Nanobody design against a Marinomonas HPt domain-containing protein

The target is an HPt domain-containing protein from an unclassified Marinomonas, possibly one domain of it: MSELIDKKAITLLISQLGLAMVTEVVEAFVPDAQQNVLFLQTHWQMDQGKALRIKSHSLKSSSANIGFKQLSSLAKKLEECCLSNSEHEFNKHREELDELSQVLEASINELALMGLAQRKL

The starting nanobody, numbered sequentially along the chain, is: QVQLQESGGGVVGPGGSLRLACAFSGRTASDFDSAWFRQTPGEERDFVAAIWADEDLTSYGDFVEGRFTITRDNAKNTVNLQMNFLKPEDTADYYCAALVYDRGYRSKEYWGQGTQVTVSS

Co-folded model of the target and the binder:
């Protein structure tokens, strides 16, 4: 099973900035990531390739910066497909696309357990 | 089936110490991200401390201020919370929680029944 969170990087960041500051950064990231994931999943069509590439790149970069390691890896795979000229290559990572919301939710749940995100009961 | 059982709660004077234990059954504690939360009536659960599954990396709520230490004891299959310099505001029900991922990035979240800590003047 792939590592969802870059645990060493985020623990180091907590040691440098404090739990509260890192939590604020995570909580600001989450709604933007959810919107990007929704856009990618609902607009995945070849004629949207440039918009999809922008969203995939944004998700990849923001995820990597705060330690959402698996989400960033999936977003990178999707970014690479966005300007493909064939339907086969464009949809090469369809399973990864379908899993984005599950990966994001699992990553949020792990961080919530570790005190870095708000729990929604 | 995984079950968590807390123990070690009780009544102590200000400045005192208690050691809580969260015993895992059914599976090895080291497989889980584990955490302690606390709750007073009518409030949401507050994050206290956490320890990551793969390593002895830890995080603490800001209110802990170095007074508590979370550890994993693989021989006893427990996750423990040493609480020192206890204050009346530490009075709460303390819950342990654990998180593991199954196939497809779905998380399984487990909670104990809680143990009461009372710090009386």
């Amino acid at each position: 099973m792939s590592e969802l969170i870059d645990k060493k990087a985020i623990t180091l960041l907590i040691s440098q900035l404090g739990l509260a500051m890192v939590t604020e950064v995570v909580e600001a990231f989450v709604p933007d990531a959810q919107q990007n994931v929704l856009f990618l999943q609902t607009h995945w069509q070849m004629d949207q390739g440039k918009a999809l590439r922008i969203k995939s790149h944004s998700l990849k970069s923001s995820s990597a910066n705060i330690g959402f390691k698996q989400l960033s890896s999936l977003a990178k795979k999707l970014e690479e497909c966005c300007l493909s000229n064939s339907e086969h290559e464009f949809n090469k990572h369809r399973e990864e696309l379908d899993e984005l919301s599950q990966v994001l939710e699992a990553s949020i749940n792990e961080l919530a357990l570790m005190g870095l995100a708000q729990r929604k009961l | 089936q995984v079950q968590l059982q807390e123990s070690g709660g009780g009544v102590v004077g200000p400045g005192g110490s208690l050691r809580l234990a969260c015993a895992f059954s059914g599976r090895t504690a080291s497989d889980f991200d584990s955490a302690w939360f606390r709750q007073t009536p009518g409030e949401e659960r507050d994050f206290v401390a956490a320890i990551w599954a793969d390593e002895d990396l830890t995080s603490y709520g800001d209110f802990v201020e170095g007074r508590f230490t979370i550890t994993r004891d693989n021989a006893k299959n427990t996750v423990n919370l040493q609480m020192n310099f206890l204050k009346p505001e530490d009075t709460a029900d303390y819950y342990c929680a654990a998180l593991v991922y199954d196939r497809g990035y779905r998380s399984k979240e487990y909670w104990g029944q809680g143990t009461q800590v009372t710090v009386s003047s």

All structures and mutation effects described here come from computational prediction, and none is measured.

The first mutant is W52R. In the starting design, Trp52 of CDR2 lies against the target's Lys7, Glu110 and Met114. The calculation strongly disfavors the change and yields no reliable binding pose. Arginine probably cannot replace the broad aromatic surface, and it would bring a positive charge close to Lys7.

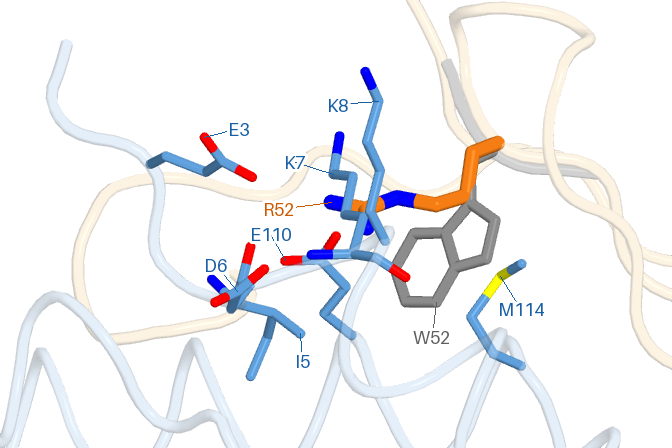
W52R laid onto the starting pose near the target's Lys7, Glu110 and Met114, with the old side chain gray, the new one orange and target residues blue. These views use one predicted model apiece and draw its polar contacts as dashes; some don't hold up in repeat predictions, and the text doesn't count them.

D54Y/A97E changes CDR2's Asp54, which forms a salt bridge with the target's Lys7, and CDR3's Ala97, which only grazes the target's Leu113. The pair is predicted to weaken binding. The model cannot place this mutant with confidence. Either the lost salt bridge or a new charge near the leucine could be responsible.

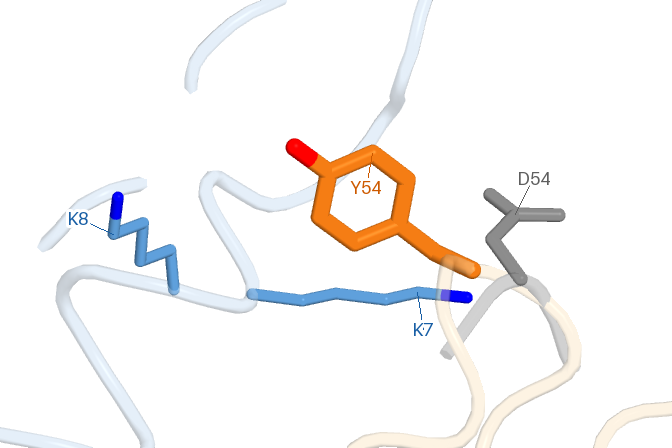
D54Y with the target's Lys7 and Lys8.

In A35I/S107N, the residues replaced are Ala35 of CDR1, which rests on the target's Leu113, and Ser107 of CDR3, which hydrogen bonds to the target's Asn109. This mutant is disfavored by the calculation, and its pose is uncertain. Both new side chains are larger and may crowd the interface, but their effects cannot be separated.

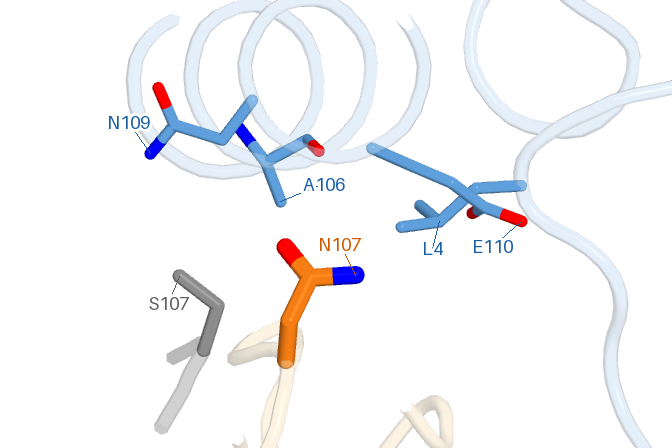
S107N with the target's Leu4, Ala106, Asn109 and Glu110.

L99D puts an acid in place of a CDR3 leucine that contacts the target's Asn109, Glu110 and Leu113. It is predicted to be tolerated, with no clear gain, so the starting design remains the current lead. Asp99 keeps only the Leu113 contact, while the binder's Tyr105 picks up the target's Glu99. The contacts do not explain why an acid costs so little here.

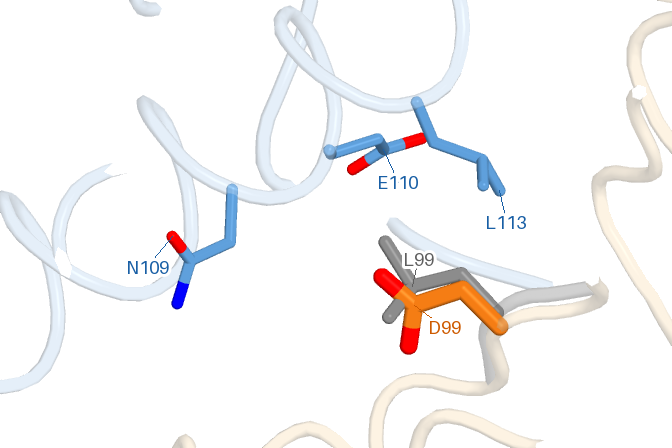
L99D with the target's Asn109, Glu110 and Leu113.

S59R replaces a CDR2 serine that hydrogen bonds to the backbone of the target's Met114. The prediction is weaker binding. No dependable pose emerges, and a plausible reason is that arginine is too long to fit where the small hydroxyl meets the target's main chain.

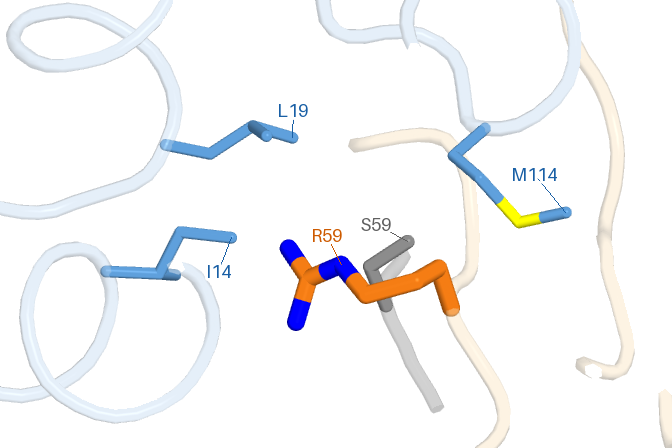
S59R with the target's Ile14, Leu19 and Met114.

A50I enlarges a CDR2 alanine that touches the target's Met114. Predicted binding is essentially unchanged, and the mutation is not kept. Ile50 still touches Met114, and the binder's Asp62 gains a hydrogen bond to the backbone of the target's Leu19. Meanwhile the binder's Phe47 loses the target's Gly115, and its Tyr105 stops packing against the target's Gln70. The extra bulk seems to be absorbed by small shifts that cancel out.

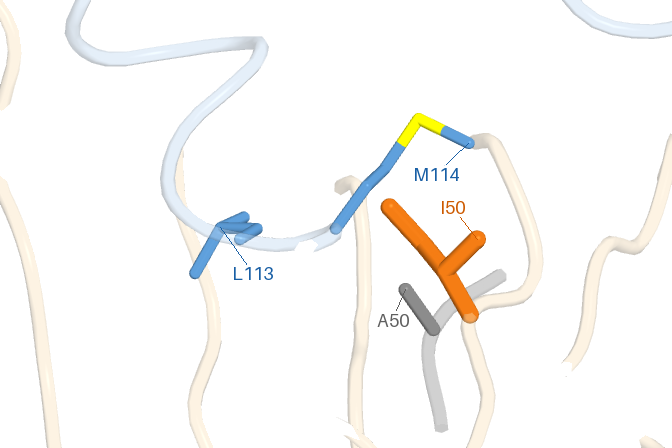
A50I with the target's Leu113 and Met114.

D33W alters a CDR1 aspartate in mixed surroundings: it forms a salt bridge with the target's Lys7 but also presses against the like-charged Glu110. The mutation is predicted to be severely damaging. With no trustworthy pose to inspect, the simplest inference is that tryptophan is too large for this central site.

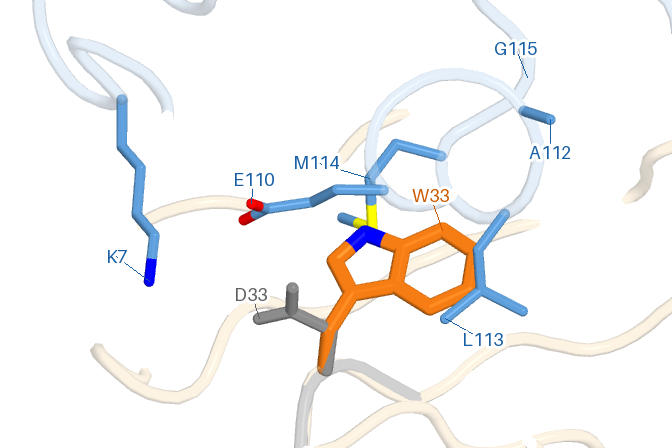
D33W laid onto the starting pose near the target's Lys7, Glu110, Leu113 and Met114.

L57S/L99V shortens two binder leucines. Leu57 in CDR2 covers the target's Lys7, Lys8 and Thr11, and Leu99 meets its Asn109, Glu110 and Leu113. The calculation heavily disfavors the combination and leaves the pose unresolved. Since position 99 accepts aspartate, suspicion falls on the loss of Leu57's nonpolar surface, although neither mutation is tested alone.

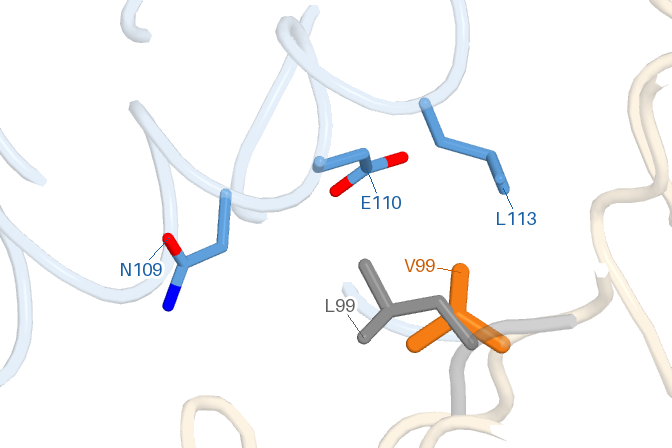
L99V with the target's Asn109, Glu110 and Leu113.

D33L/D54N neutralizes both binder aspartates that pair with the target's Lys7, one of which, Asp33, also borders the target's Glu110. Binding is predicted to weaken sharply, and the model settles on no convincing complex. Leaving Lys7 without either acidic partner may be costly, or leucine may fit poorly at position 33.

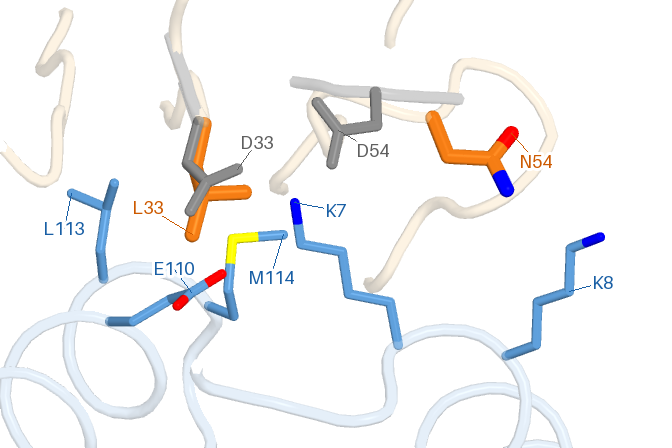
D33L/D54N laid onto the starting pose near the target's Lys7, Lys8, Glu110 and Met114.

D33I/Y105N changes the same CDR1 aspartate, between the target's Lys7 and Glu110, together with Tyr105 of CDR3. The tyrosine lies across the target's Leu4, Gln70 and Val103 and hydrogen bonds to Gln70. This pair is predicted to be highly damaging, with no reliable pose. Asparagine probably lacks the reach and surface of the ring, though this mutant alone cannot assign the blame.

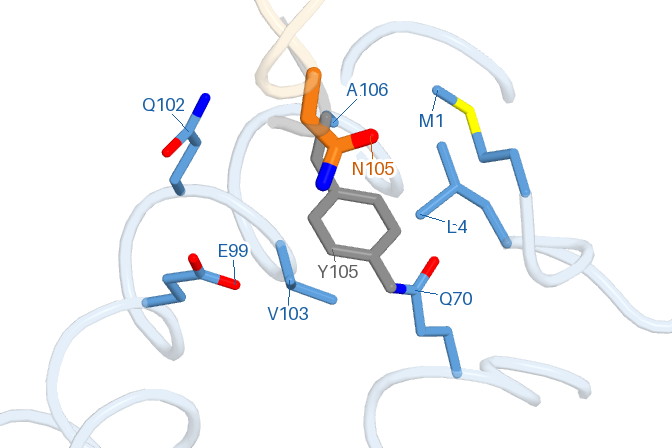
Y105N, from D33I/Y105N, with the target's Leu4, Gln70 and Val103.

W52F/Y105N combines that tyrosine substitution with a smaller ring at position 52, where tryptophan contacts the target's Lys7, Glu110 and Met114. The calculation disfavors it, and the binding mode is again uncertain. Both mutants carrying Y105N fall behind, which suggests that the tyrosine's contacts around the target's Leu4 and Gln70 matter.

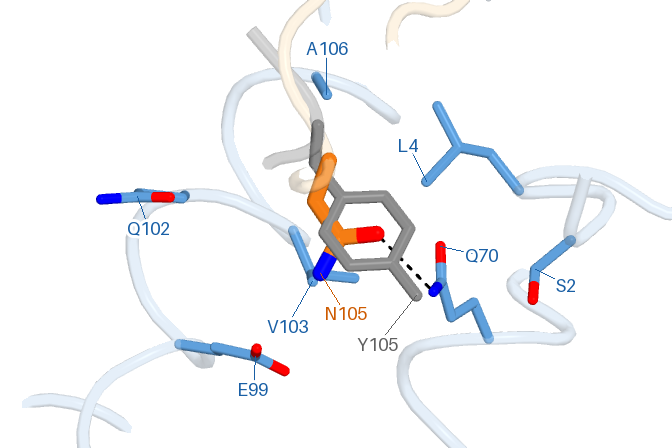
Y105N, from W52F/Y105N, with the target's Leu4, Gln70 and Val103.

W52R/E55W replaces Trp52, with its contacts to the target's Lys7, Glu110 and Met114, and CDR2's Glu55, which forms a salt bridge with the target's Lys8. Much weaker binding is predicted, and no pose is credible. W52R alone incurs a large penalty, so the result shows only that a tryptophan at 55 does not rescue it.

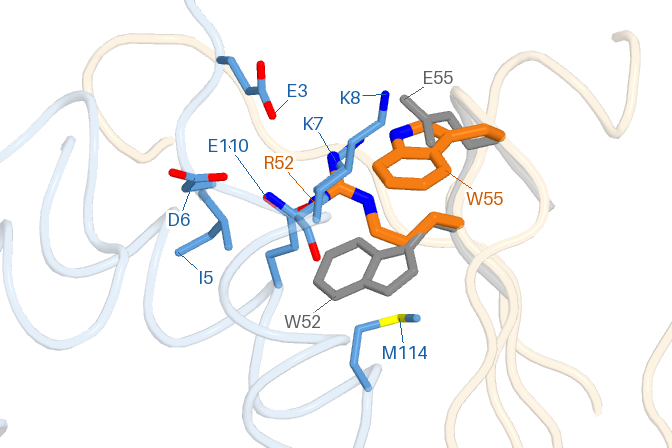
W52R/E55W laid onto the starting pose near the target's Lys7, Lys8, Glu110 and Met114.

D33I on its own removes the binder's acid from between the target's Lys7 and Glu110. The calculation is indifferent to it, and the current lead stands. Ile33 contacts Glu110 and Leu113. The binder's Trp52 trades packing on Glu110 for a hydrogen bond, its Tyr105 reaches the target's Met1, and its Glu55 comes near the like-charged Glu3 of the target. Relief of repulsion and new packing may offset the lost salt bridge. The result also points to Y105N as the main liability in D33I/Y105N.

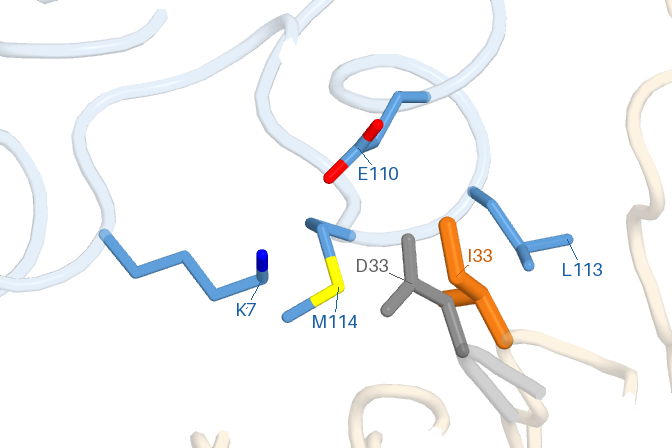
D33I with the target's Lys7, Glu110, Leu113 and Met114.

D33T swaps that aspartate, with its attraction to the target's Lys7 and repulsion from Glu110, for a small neutral residue. It is predicted to strengthen binding and becomes the current lead. Thr33 hydrogen bonds to Glu110 and contacts Glu110, Leu113 and Met114. The binder's Trp52 and Tyr105 gain the target's Ile5 and Met1 respectively, while its Leu99 loses Leu113. Threonine branches like isoleucine but is smaller and carries a hydroxyl, so its likely advantage is turning Glu110 into a bonding partner without crowding the site.

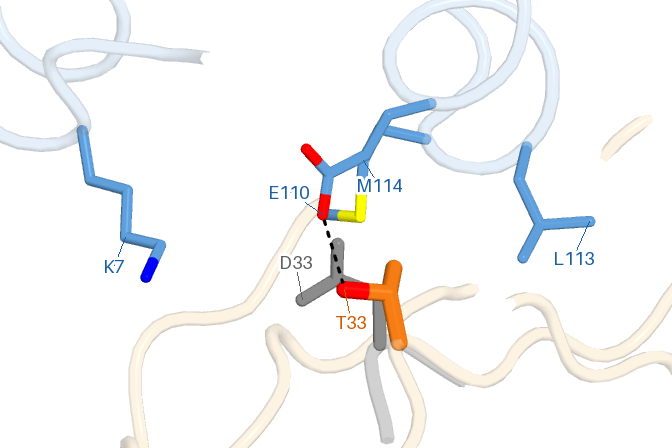
D33T with the target's Lys7, Glu110, Leu113 and Met114.

L99I is made on the D33T background, where Leu99 touches the target's Asn109 and Glu110. The calculation favors it, making D33T/L99I the current lead. Ile99 keeps those contacts and regains the target's Leu113, although the binder's Thr33 gives up Leu113 and its Tyr105 loses Met1. Branching closer to the backbone may suit this stretch of target helix. The benefit probably reflects fine shape more than hydrophobicity, given that aspartate is tolerated here in the starting design.

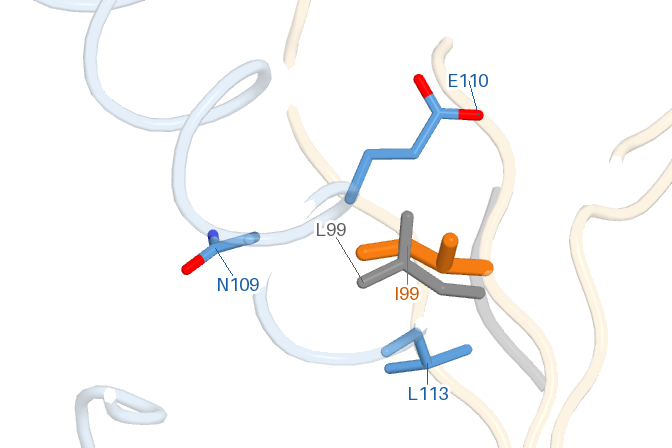
L99I with the target's Asn109, Glu110 and Leu113.

I51E changes a CDR2 isoleucine that has only marginal contact with the target's Met114. The mutation is predicted to be very damaging and is dropped. Glu51 is just as peripheral, but the binder's Thr33 loses both its hydrogen bond and its packing with the target's Glu110, touching Leu113 instead. The backbone of the binder's Ala53 also loses a hydrogen bond to the target's Lys7. Position 51 usually points into the nanobody core, so a charge there probably disturbs the neighboring binding loops.

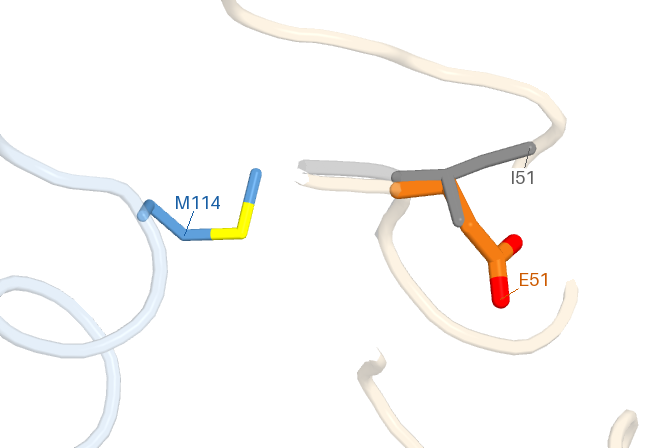
I51E with the target's Met114.

W52F is next tested alone on the current lead, whose Trp52 contacts the target's Ile5, Lys7, Glu110 and Met114. It is predicted to be tolerated without improving binding, so tryptophan stays. Phe52 exchanges Ile5 for Ile10 and keeps the rest, while the binder's Phe47 loses the target's Leu19. Together with W52R, this suggests that the site needs an aromatic ring but not specifically an indole. It also fits Y105N being the liability in W52F/Y105N, though the background differs.

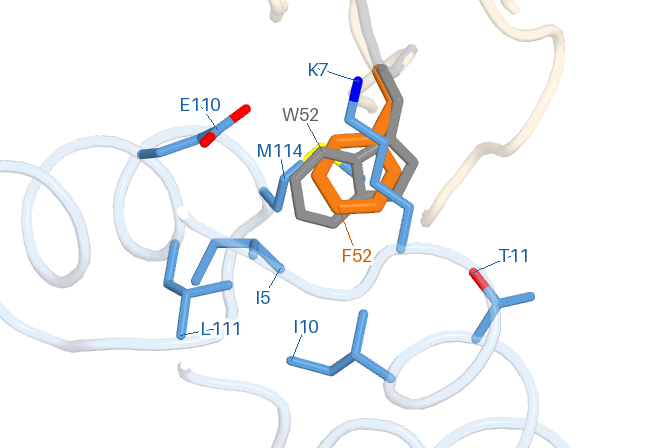
W52F with the target's Ile5, Lys7, Ile10, Glu110 and Met114.

Y101N/G104N changes two CDR3 residues. In the current lead, Tyr101 contacts the target's Met1, Leu4, Ala106 and Glu110 and hydrogen bonds with the last two, whereas Gly104 merely brushes the target's Gln102. The pair is predicted to be advantageous and is carried forward. Asn101 retains only Leu4, Asn104 remains at the fringe near Gln102, and the binder's Ser107 now packs against the target's Asn109. These contacts do not account for the gain. A better loop conformation is possible, and neither mutation can be credited alone.

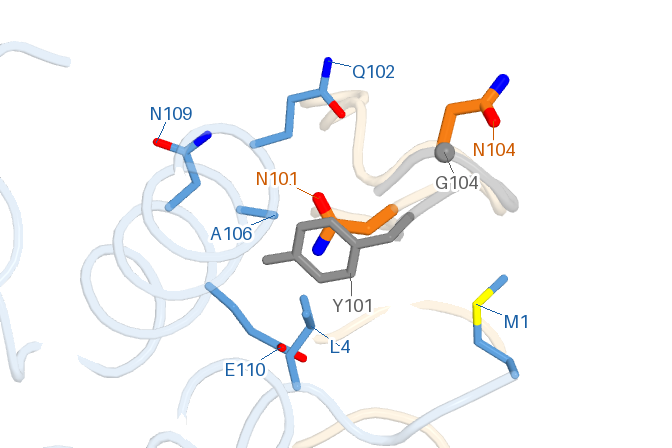
Y101N/G104N with the target's Leu4, Gln102, Ala106, Asn109 and Glu110.

The best design overall is D33T/L99I/Y101N/G104N, which has a confidently modelled interface and is predicted to bind far better than the starting nanobody: QVQLQESGGGVVGPGGSLRLACAFSGRTASDFTSAWFRQTPGEERDFVAAIWADEDLTSYGDFVEGRFTITRDNAKNTVNLQMNFLKPEDTADYYCAAIVNDRNYRSKEYWGQGTQVTVSS

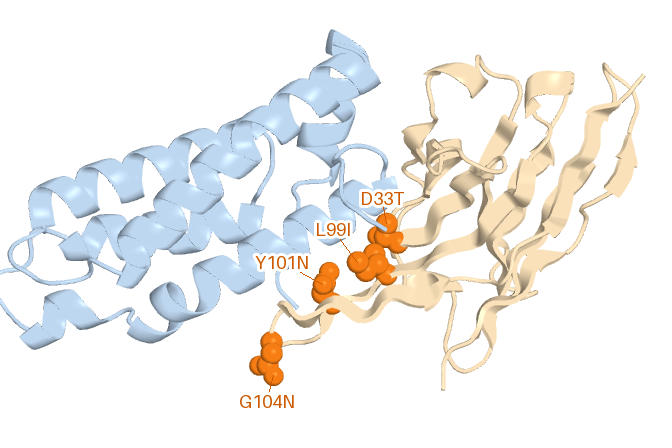
The final complex, with the target pale blue, the binder pale orange and the side chains that differ from the start as orange spheres.

The predictions favor a binder that closely covers the target's Glu110, Leu113 and Met114 and the adjacent Lys7. At binder position 33 they prefer a small neutral hydrogen bond donor facing Glu110, with threonine ahead of both aspartate and isoleucine. Position 52 calls for an aromatic ring, either tryptophan or phenylalanine, and isoleucine is the preferred residue at 99. The binder's Ala35, Phe37, Phe47 and Ala50 complete the nonpolar cover over Leu113 and Met114, with some room for a larger side chain at 50.

Around this center, the binder's Tyr105 appears important for engaging the target's Leu4, Gln70 and Val103. In the final model, its Ser107 hydrogen bonds to the target's Asn109, its Glu109 pairs with the target's Arg119, and its Leu57 and Ala53 backbone meet Lys7. Asparagines at 101 and 104 are favored as a pair. The starting salt bridges to the target's Lys7 and Lys8 are absent from the final model, so they do not appear essential.

The calculations argue against tryptophan at binder position 33, arginine at 52 or 59, and an acid in place of Ile51, which seems to support the interface from behind. On the less direct evidence of double mutants, they also discourage shrinking Tyr105 and, more tentatively, Leu57.